# Side-chain swaps in a nanobody against ZapA

Our target is ZapA, a bacterial cell division protein, here from Tellurirhabdus. The site is mostly helical, with a short stretch of loop, and mixes charged, polar and hydrophobic side chains.

The target sequence, possibly one domain of the protein: MGEPLSITIRIAGREYPVRVPAEEEFYLREAARIVNERMKIHRENGWHEDHSILSLVALESVVARLKGEDYANELQKMVAERLTRVDRLVSPVLPH

Our starting binder, a nanobody of 112 residues: EVQLVESGGGLVQAGGSLRLSCVASGITSALTMYAWYRQPPGNERDWVATIFLEITKYADSVKGRFTVSRDNAKNTLYLQMNSLEPEDTATYYCWDGYNSIWGQGTLVTVSS

The predicted pose of the binder on its target:
Amino acid sequence: MGEPLSITIRIAGREYPVRVPAEEEFYLREAARIVNERMKIHRENGWHEDHSILSLVALESVVARLKGEDYANELQKMVAERLTRVDRLVSPVLPH
Amino acid sequence: EVQLVESGGGLVQAGGSLRLSCVASGITSALTMYAWYRQPPGNERDWVATIFLEITKYADSVKGRFTVSRDNAKNTLYLQMNSLEPEDTATYYCWDGYNSIWGQGTLVTVSS
Repeated sequence: MGEPLSITIRIAGREYPVRVPAEEEFYLREAARIVNERMKIHRENGWHEDHSILSLVALESVVARLKGEDYANELQKMVAERLTRVDRLVSPVLPH
Repeated sequence: EVQLVESGGGLVQAGGSLRLSCVASGITSALTMYAWYRQPPGNERDWVATIFLEITKYADSVKGRFTVSRDNAKNTLYLQMNSLEPEDTATYYCWDGYNSIWGQGTLVTVSS
């Protein structure tokens, strides 16, 4: 378990000094980059108020997380079903 | 894979009207931001109009003349262009702002 890193995250022109475990640094930096990118996209597409823009980015982000969770759950179900199907195909030829 | 195909471009006289279509193939989402951009000859691509969550936004230069709309049943984005001016001459592109995907473009020429 490594020592926490001290990093600075920039979001919407504000800097946030934080201490994070080394394994979290990539995700935190990537999340900040995506938020800033999505905010820029909204500004370029007719939104001007930061509160409205941040609300839309938050909505997008939470919906993406929920859909990602649903996809992961569906993949787990598909894998379980395939393993059961493989077991049924192999069982007649295996000693009991 | 999502693909966008624009159509409806052509030659029209100033003061005329034209309707562009953009058909999205693939999975649609209510969170997809669709936009129209245009690139005048020899110039950079400029934002024209956006539709996101049924909210529409327009560049000042087209406000009151252009209308963006979406038909979810047909997976189609429209741009109705009225009172066209020679300055509206450009290649018009459809853009999917969620997937960052561009269409091929459709040329609109407005003669004076």

Numbering is sequential along each chain and follows no antibody scheme. All structures and binding effects here are computed rather than measured, so they may be mistaken. Each mutant makes one swap in the parent, meaning the best design so far.

## F to H at position 52

F to H at position 52 is predicted to make a better binder than the starting parent. In CDR2, phenylalanine rests against target H42, W47 and L56. Histidine keeps the tryptophan contact and adds a hydrogen bond to target E60, suggesting that this spot rewards a polar partner for the carboxylate. We carry H52 forward.

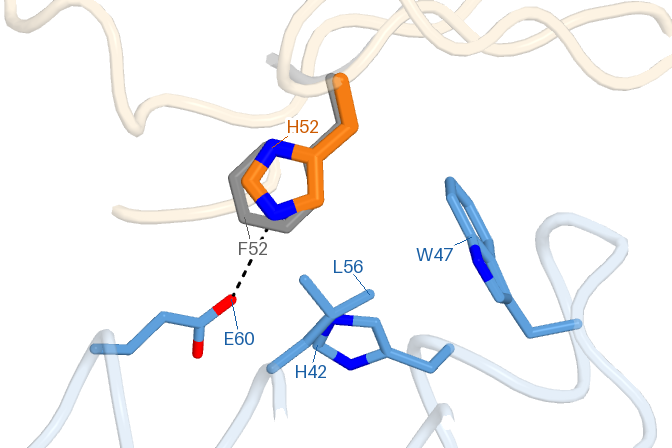
F to H at position 52, with the old side chain gray, the new one orange, and target H42, W47, L56 and E60 blue. In every panel, a dashed line is a polar contact in that particular model; some don't hold up in repeat predictions, and the text doesn't count them.

## K to L at position 57

K to L at position 57 leaves the predicted hold on ZapA far looser than the parent's. The CDR2 lysine lies along G46 and W47 of the target loop, whereas the mutant cannot be placed reliably. Perhaps a branched side chain cannot follow that surface as flexible lysine does. We keep K57.

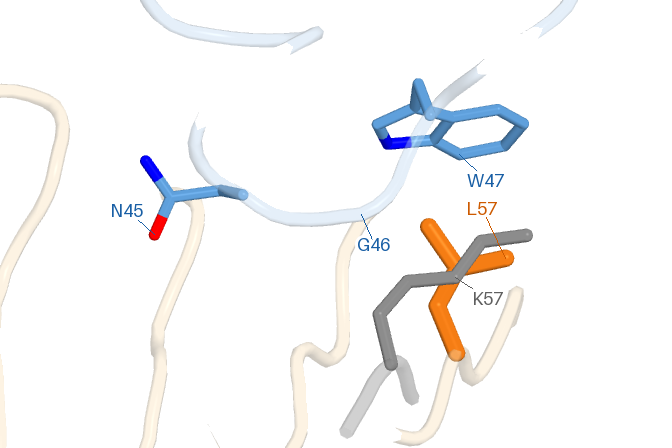
K to L at position 57, with target N45, G46 and W47.

## S to R at position 29

Placed in the parent, S to R at position 29 shifts predicted binding unfavorably. This CDR1 serine just grazes target K67. Arginine may bring like charges together, though the mutant's position is too uncertain to confirm that. Serine stays.

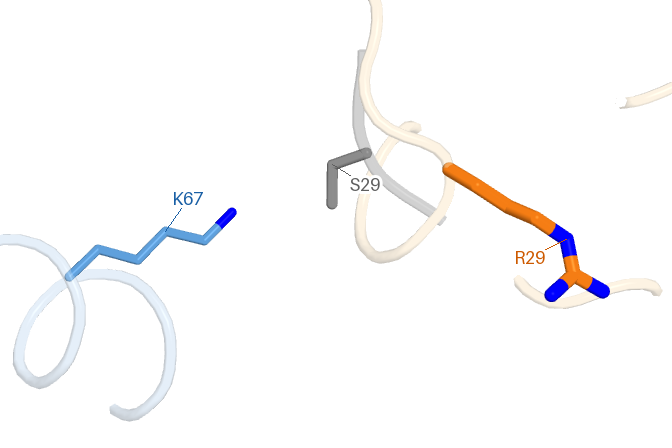
S to R at position 29, overlaid on the parent's pose, with target K67.

## K to V at position 57

Give the binder K to V at position 57, and it is expected to bind far worse. No dependable arrangement replaces lysine's contacts with target G46 and W47. Valine, like leucine, is shorter, branched and uncharged, so reach, flexibility or charge could each explain the preference for lysine.

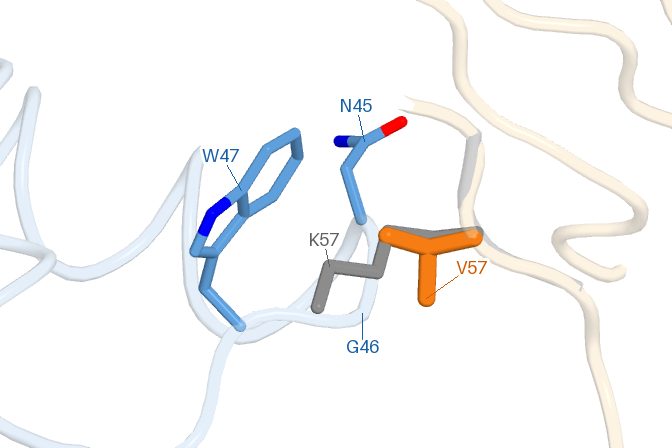
K to V at position 57, overlaid on the parent's pose, with target N45, G46 and W47.

## T to Y at position 50

T to Y at position 50 is predicted to make a far poorer binder. The parent's CDR2 threonine hydrogen-bonds to target N45 and nestles against it and target W47. With tyrosine, the modelled complex is unsettled, plausibly because the ring needs more room than this spot offers.

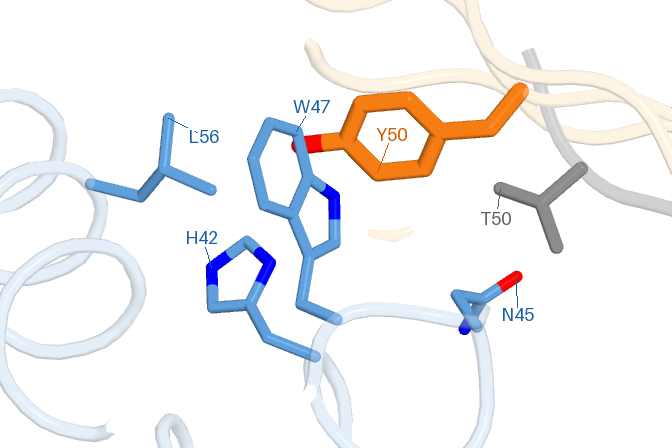
T to Y at position 50, with target H42, N45, W47 and L56.

## I to Y at position 55

I to Y at position 55 is expected to loosen the binder's grip greatly. Isoleucine, also in CDR2, makes a hydrophobic contact with target W47. The mutant has no trustworthy placement, so we can only infer that a long aromatic side chain fits poorly beside that tryptophan.

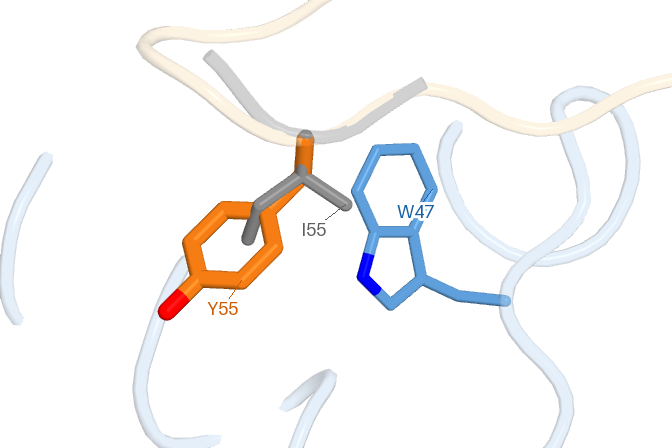
I to Y at position 55, overlaid on the parent's pose, with target W47.

## Y to D at position 98

In the parent, Y to D at position 98 shifts computed binding favorably. The CDR3 tyrosine only brushes target R38 and A64, while aspartate forms a salt bridge with R38. It also sits near the like charge of target E60, but the attraction appears to outweigh that cost. D98 joins H52 in the new parent.

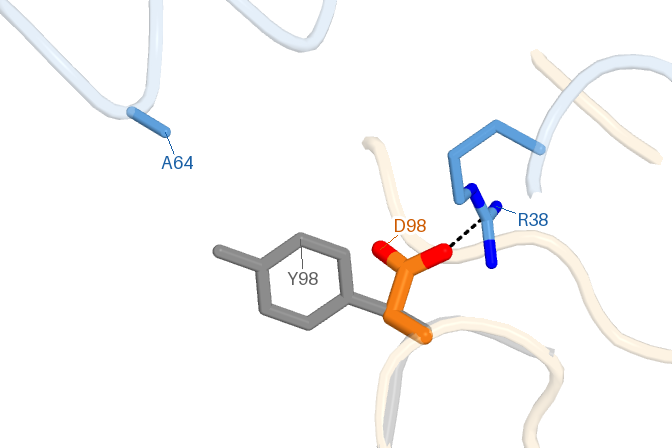
Y to D at position 98, with target R38 and A64.

## L to R at position 31

With L to R at position 31, the nanobody is predicted to bind far worse. Leucine in CDR1 leans on target V63, whereas arginine finds no lasting partner. Binder H52 gains contacts with target H42, L56 and E60, but the binder's framework W47 loses its hydrogen bond to target N45. Trading a hydrophobic contact for a charge seems to disturb the wider interface.

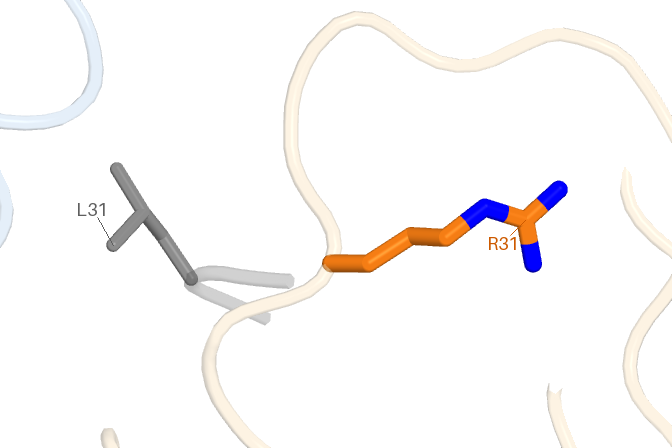
L to R at position 31, with the parent overlaid on the mutant's pose.

## S to P at position 29

S to P at position 29 is expected to be on par with the parent. Proline skims target K67 just as serine does, although binder T50 loses its hydrogen bond to the backbone of target N45. A compact, neutral residue seems acceptable here, but without a gain we keep serine.

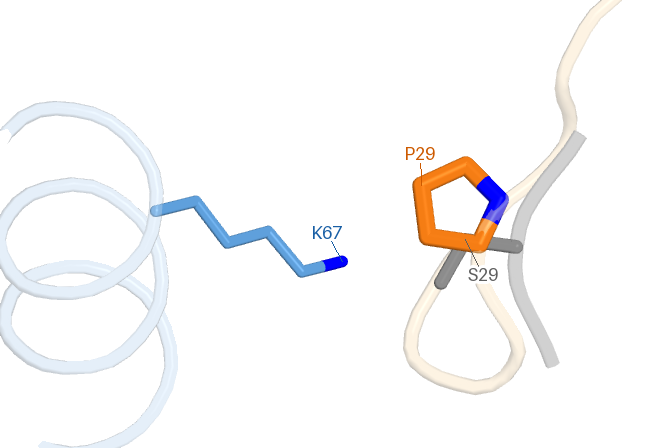
S to P at position 29, with target K67.

## T to K at position 50

T to K at position 50 leaves the modelled hold much looser. In this parent, threonine hydrogen-bonds to both the side chain and backbone of target N45. Lysine yields no convincing complex and, like tyrosine, may be too large for such close quarters.

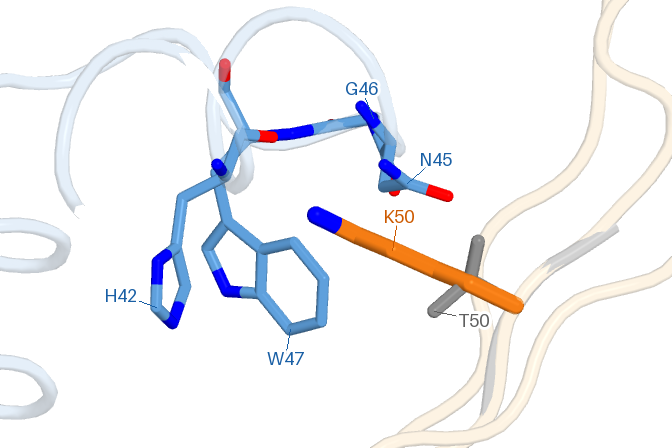
T to K at position 50, overlaid on the parent's pose, with target H42, N45, G46 and W47.

## T to I at position 28

Introducing T to I at position 28 leaves predicted binding about where it was. Neither residue at this CDR1 position steadily touches ZapA, which probably explains the indifference. Binder H52 gains contact with target E60, including a hydrogen bond, without an overall benefit. The parent stands.

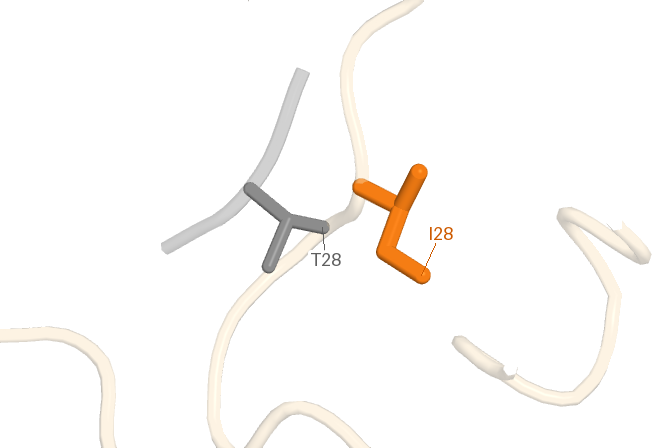
T to I at position 28, with no target residue near enough to draw.

## H to Q at position 52

Give the binder H to Q at position 52, and it is predicted to bind better. In the current parent, histidine only lightly touches target H42, W47 and E60. Glutamine hydrogen-bonds to H42 and E60, perhaps because its flexible amide can reach where a rigid ring cannot. Binder L31 also settles against target L59 and E60. We carry Q52 forward with D98.

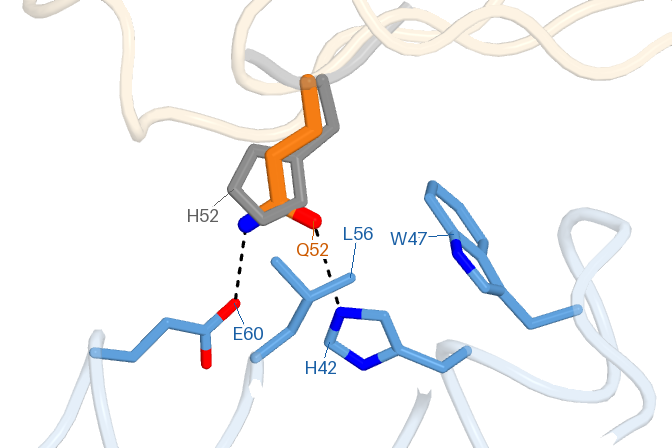
H to Q at position 52, with target H42, W47, L56 and E60.

## L to Y at position 31

L to Y at position 31 is expected to give a poorer binder than the parent. Leucine covers target L59, E60 and V63, and tyrosine gives up L59. Binder W47 and T50 also lose hydrogen bonds to target N45, and binder I55 leaves target L56. The larger ring may nudge the whole binding face out of place.

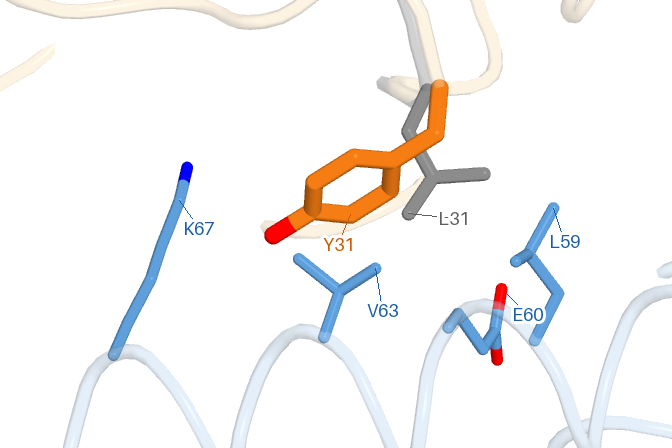
L to Y at position 31, with target L59, E60, V63 and K67.

## T to H at position 50

T to H at position 50 sharply loosens the predicted grip. Threonine's hydrogen bonds to target N45 and its contact with target W47 give way to an uncertain placement. Histidine, lysine and tyrosine differ chemically but are all larger than threonine, which points to limited space.

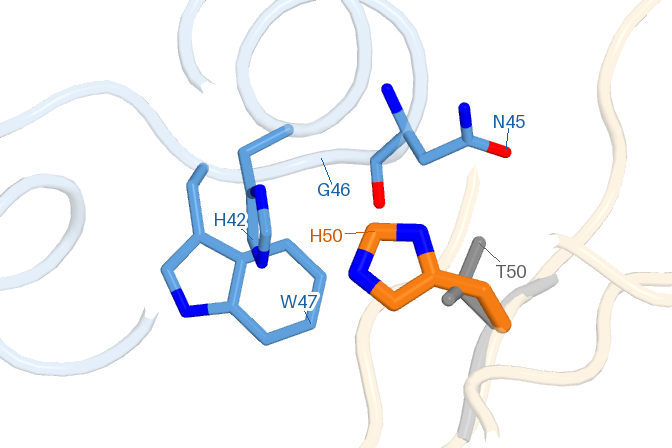
T to H at position 50, overlaid on the parent's pose, with target H42, N45, G46 and W47.

## L to D at position 53

Placed in the parent, L to D at position 53 shifts expected binding strongly for the worse. This CDR2 leucine makes only glancing contact with target L56 and L59, and the mutant has no well-defined fit. A carboxylate may be costly beside those hydrophobic residues, but such light contacts hardly explain so large a loss.

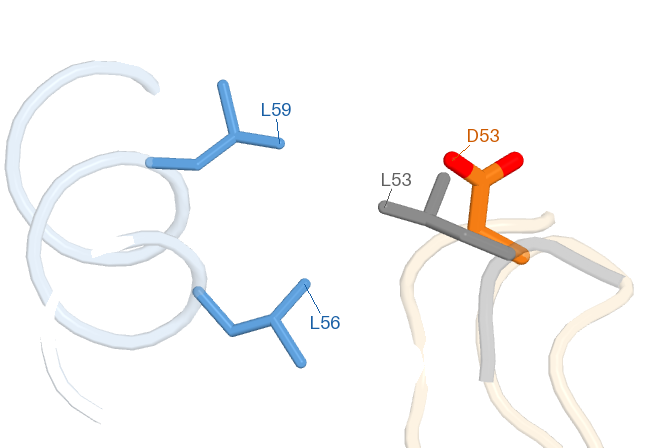
L to D at position 53, overlaid on the parent's pose, with target L56 and L59.

## G to N at position 97

With G to N at position 97, the nanobody is predicted to bind worse. The CDR3 glycine hydrogen-bonds through its backbone to target R38, and asparagine also bonds to R38. However, binder Y37 loses its hydrogen bond to target N45, binder T50 its bond to that residue's backbone, and binder W95 its contact with target I41. Adding a side chain may reshape the loop and displace its neighbors.

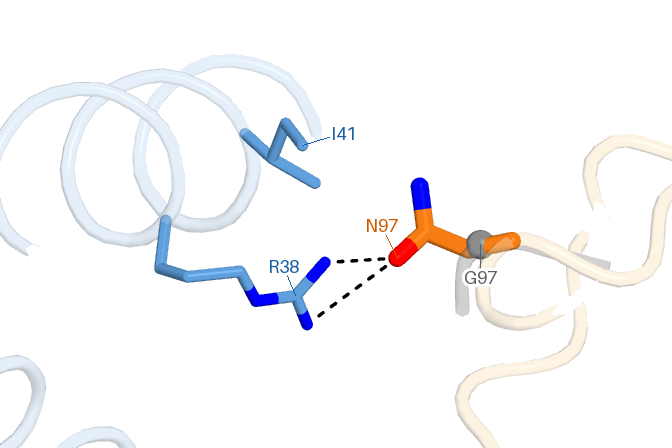
G to N at position 97, with target R38 and I41.

## The resulting design

The best design carries F to Q at position 52, reached through histidine, and Y to D at position 98. It is predicted to bind far better than the start, with moderate confidence in the modelled interface.

Its sequence: EVQLVESGGGLVQAGGSLRLSCVASGITSALTMYAWYRQPPGNERDWVATIQLEITKYADSVKGRFTVSRDNAKNTLYLQMNSLEPEDTATYYCWDGDNSIWGQGTLVTVSS

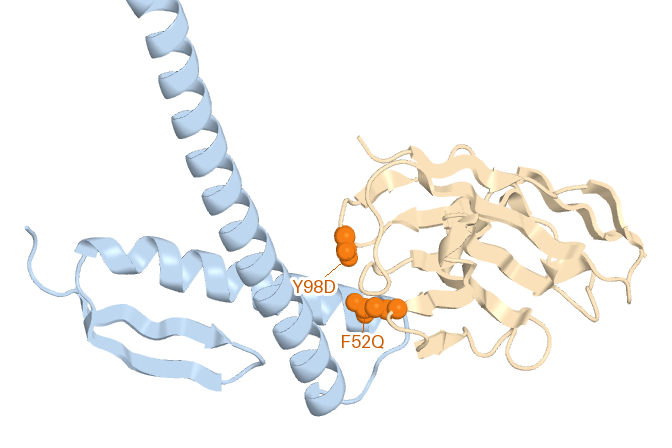
The whole final complex, with ZapA pale blue, the nanobody pale orange, and its changed side chains Q52 and D98 as orange spheres.

## What ZapA wants from a binder

The predictions favor polar partners for the target's helices: glutamine at binder position 52 to link target H42 and E60, and aspartate at 98 to pair with target R38, beside glycine at 97. They also favor small, hydroxyl-bearing threonine at 50, which joins binder framework residues Y37 and W47 in hydrogen-bonding to target N45.

Around these, the preferred binder keeps L31 against target L59, E60 and V63, I55 against target W47 and L56, and the long K57 along the target loop. Binder M33 and W95 cover target I41, though they, like the framework contacts, remain untested by swaps.

The predictions argue against larger residues at binder positions 50 and 97, tyrosine at 31 or 55, branched hydrophobic residues at 57, arginine at 29 or 31, and aspartate at 53. Overall, they favor adding well-matched polar contacts while preserving the close fit around target N45 and the neighboring loop.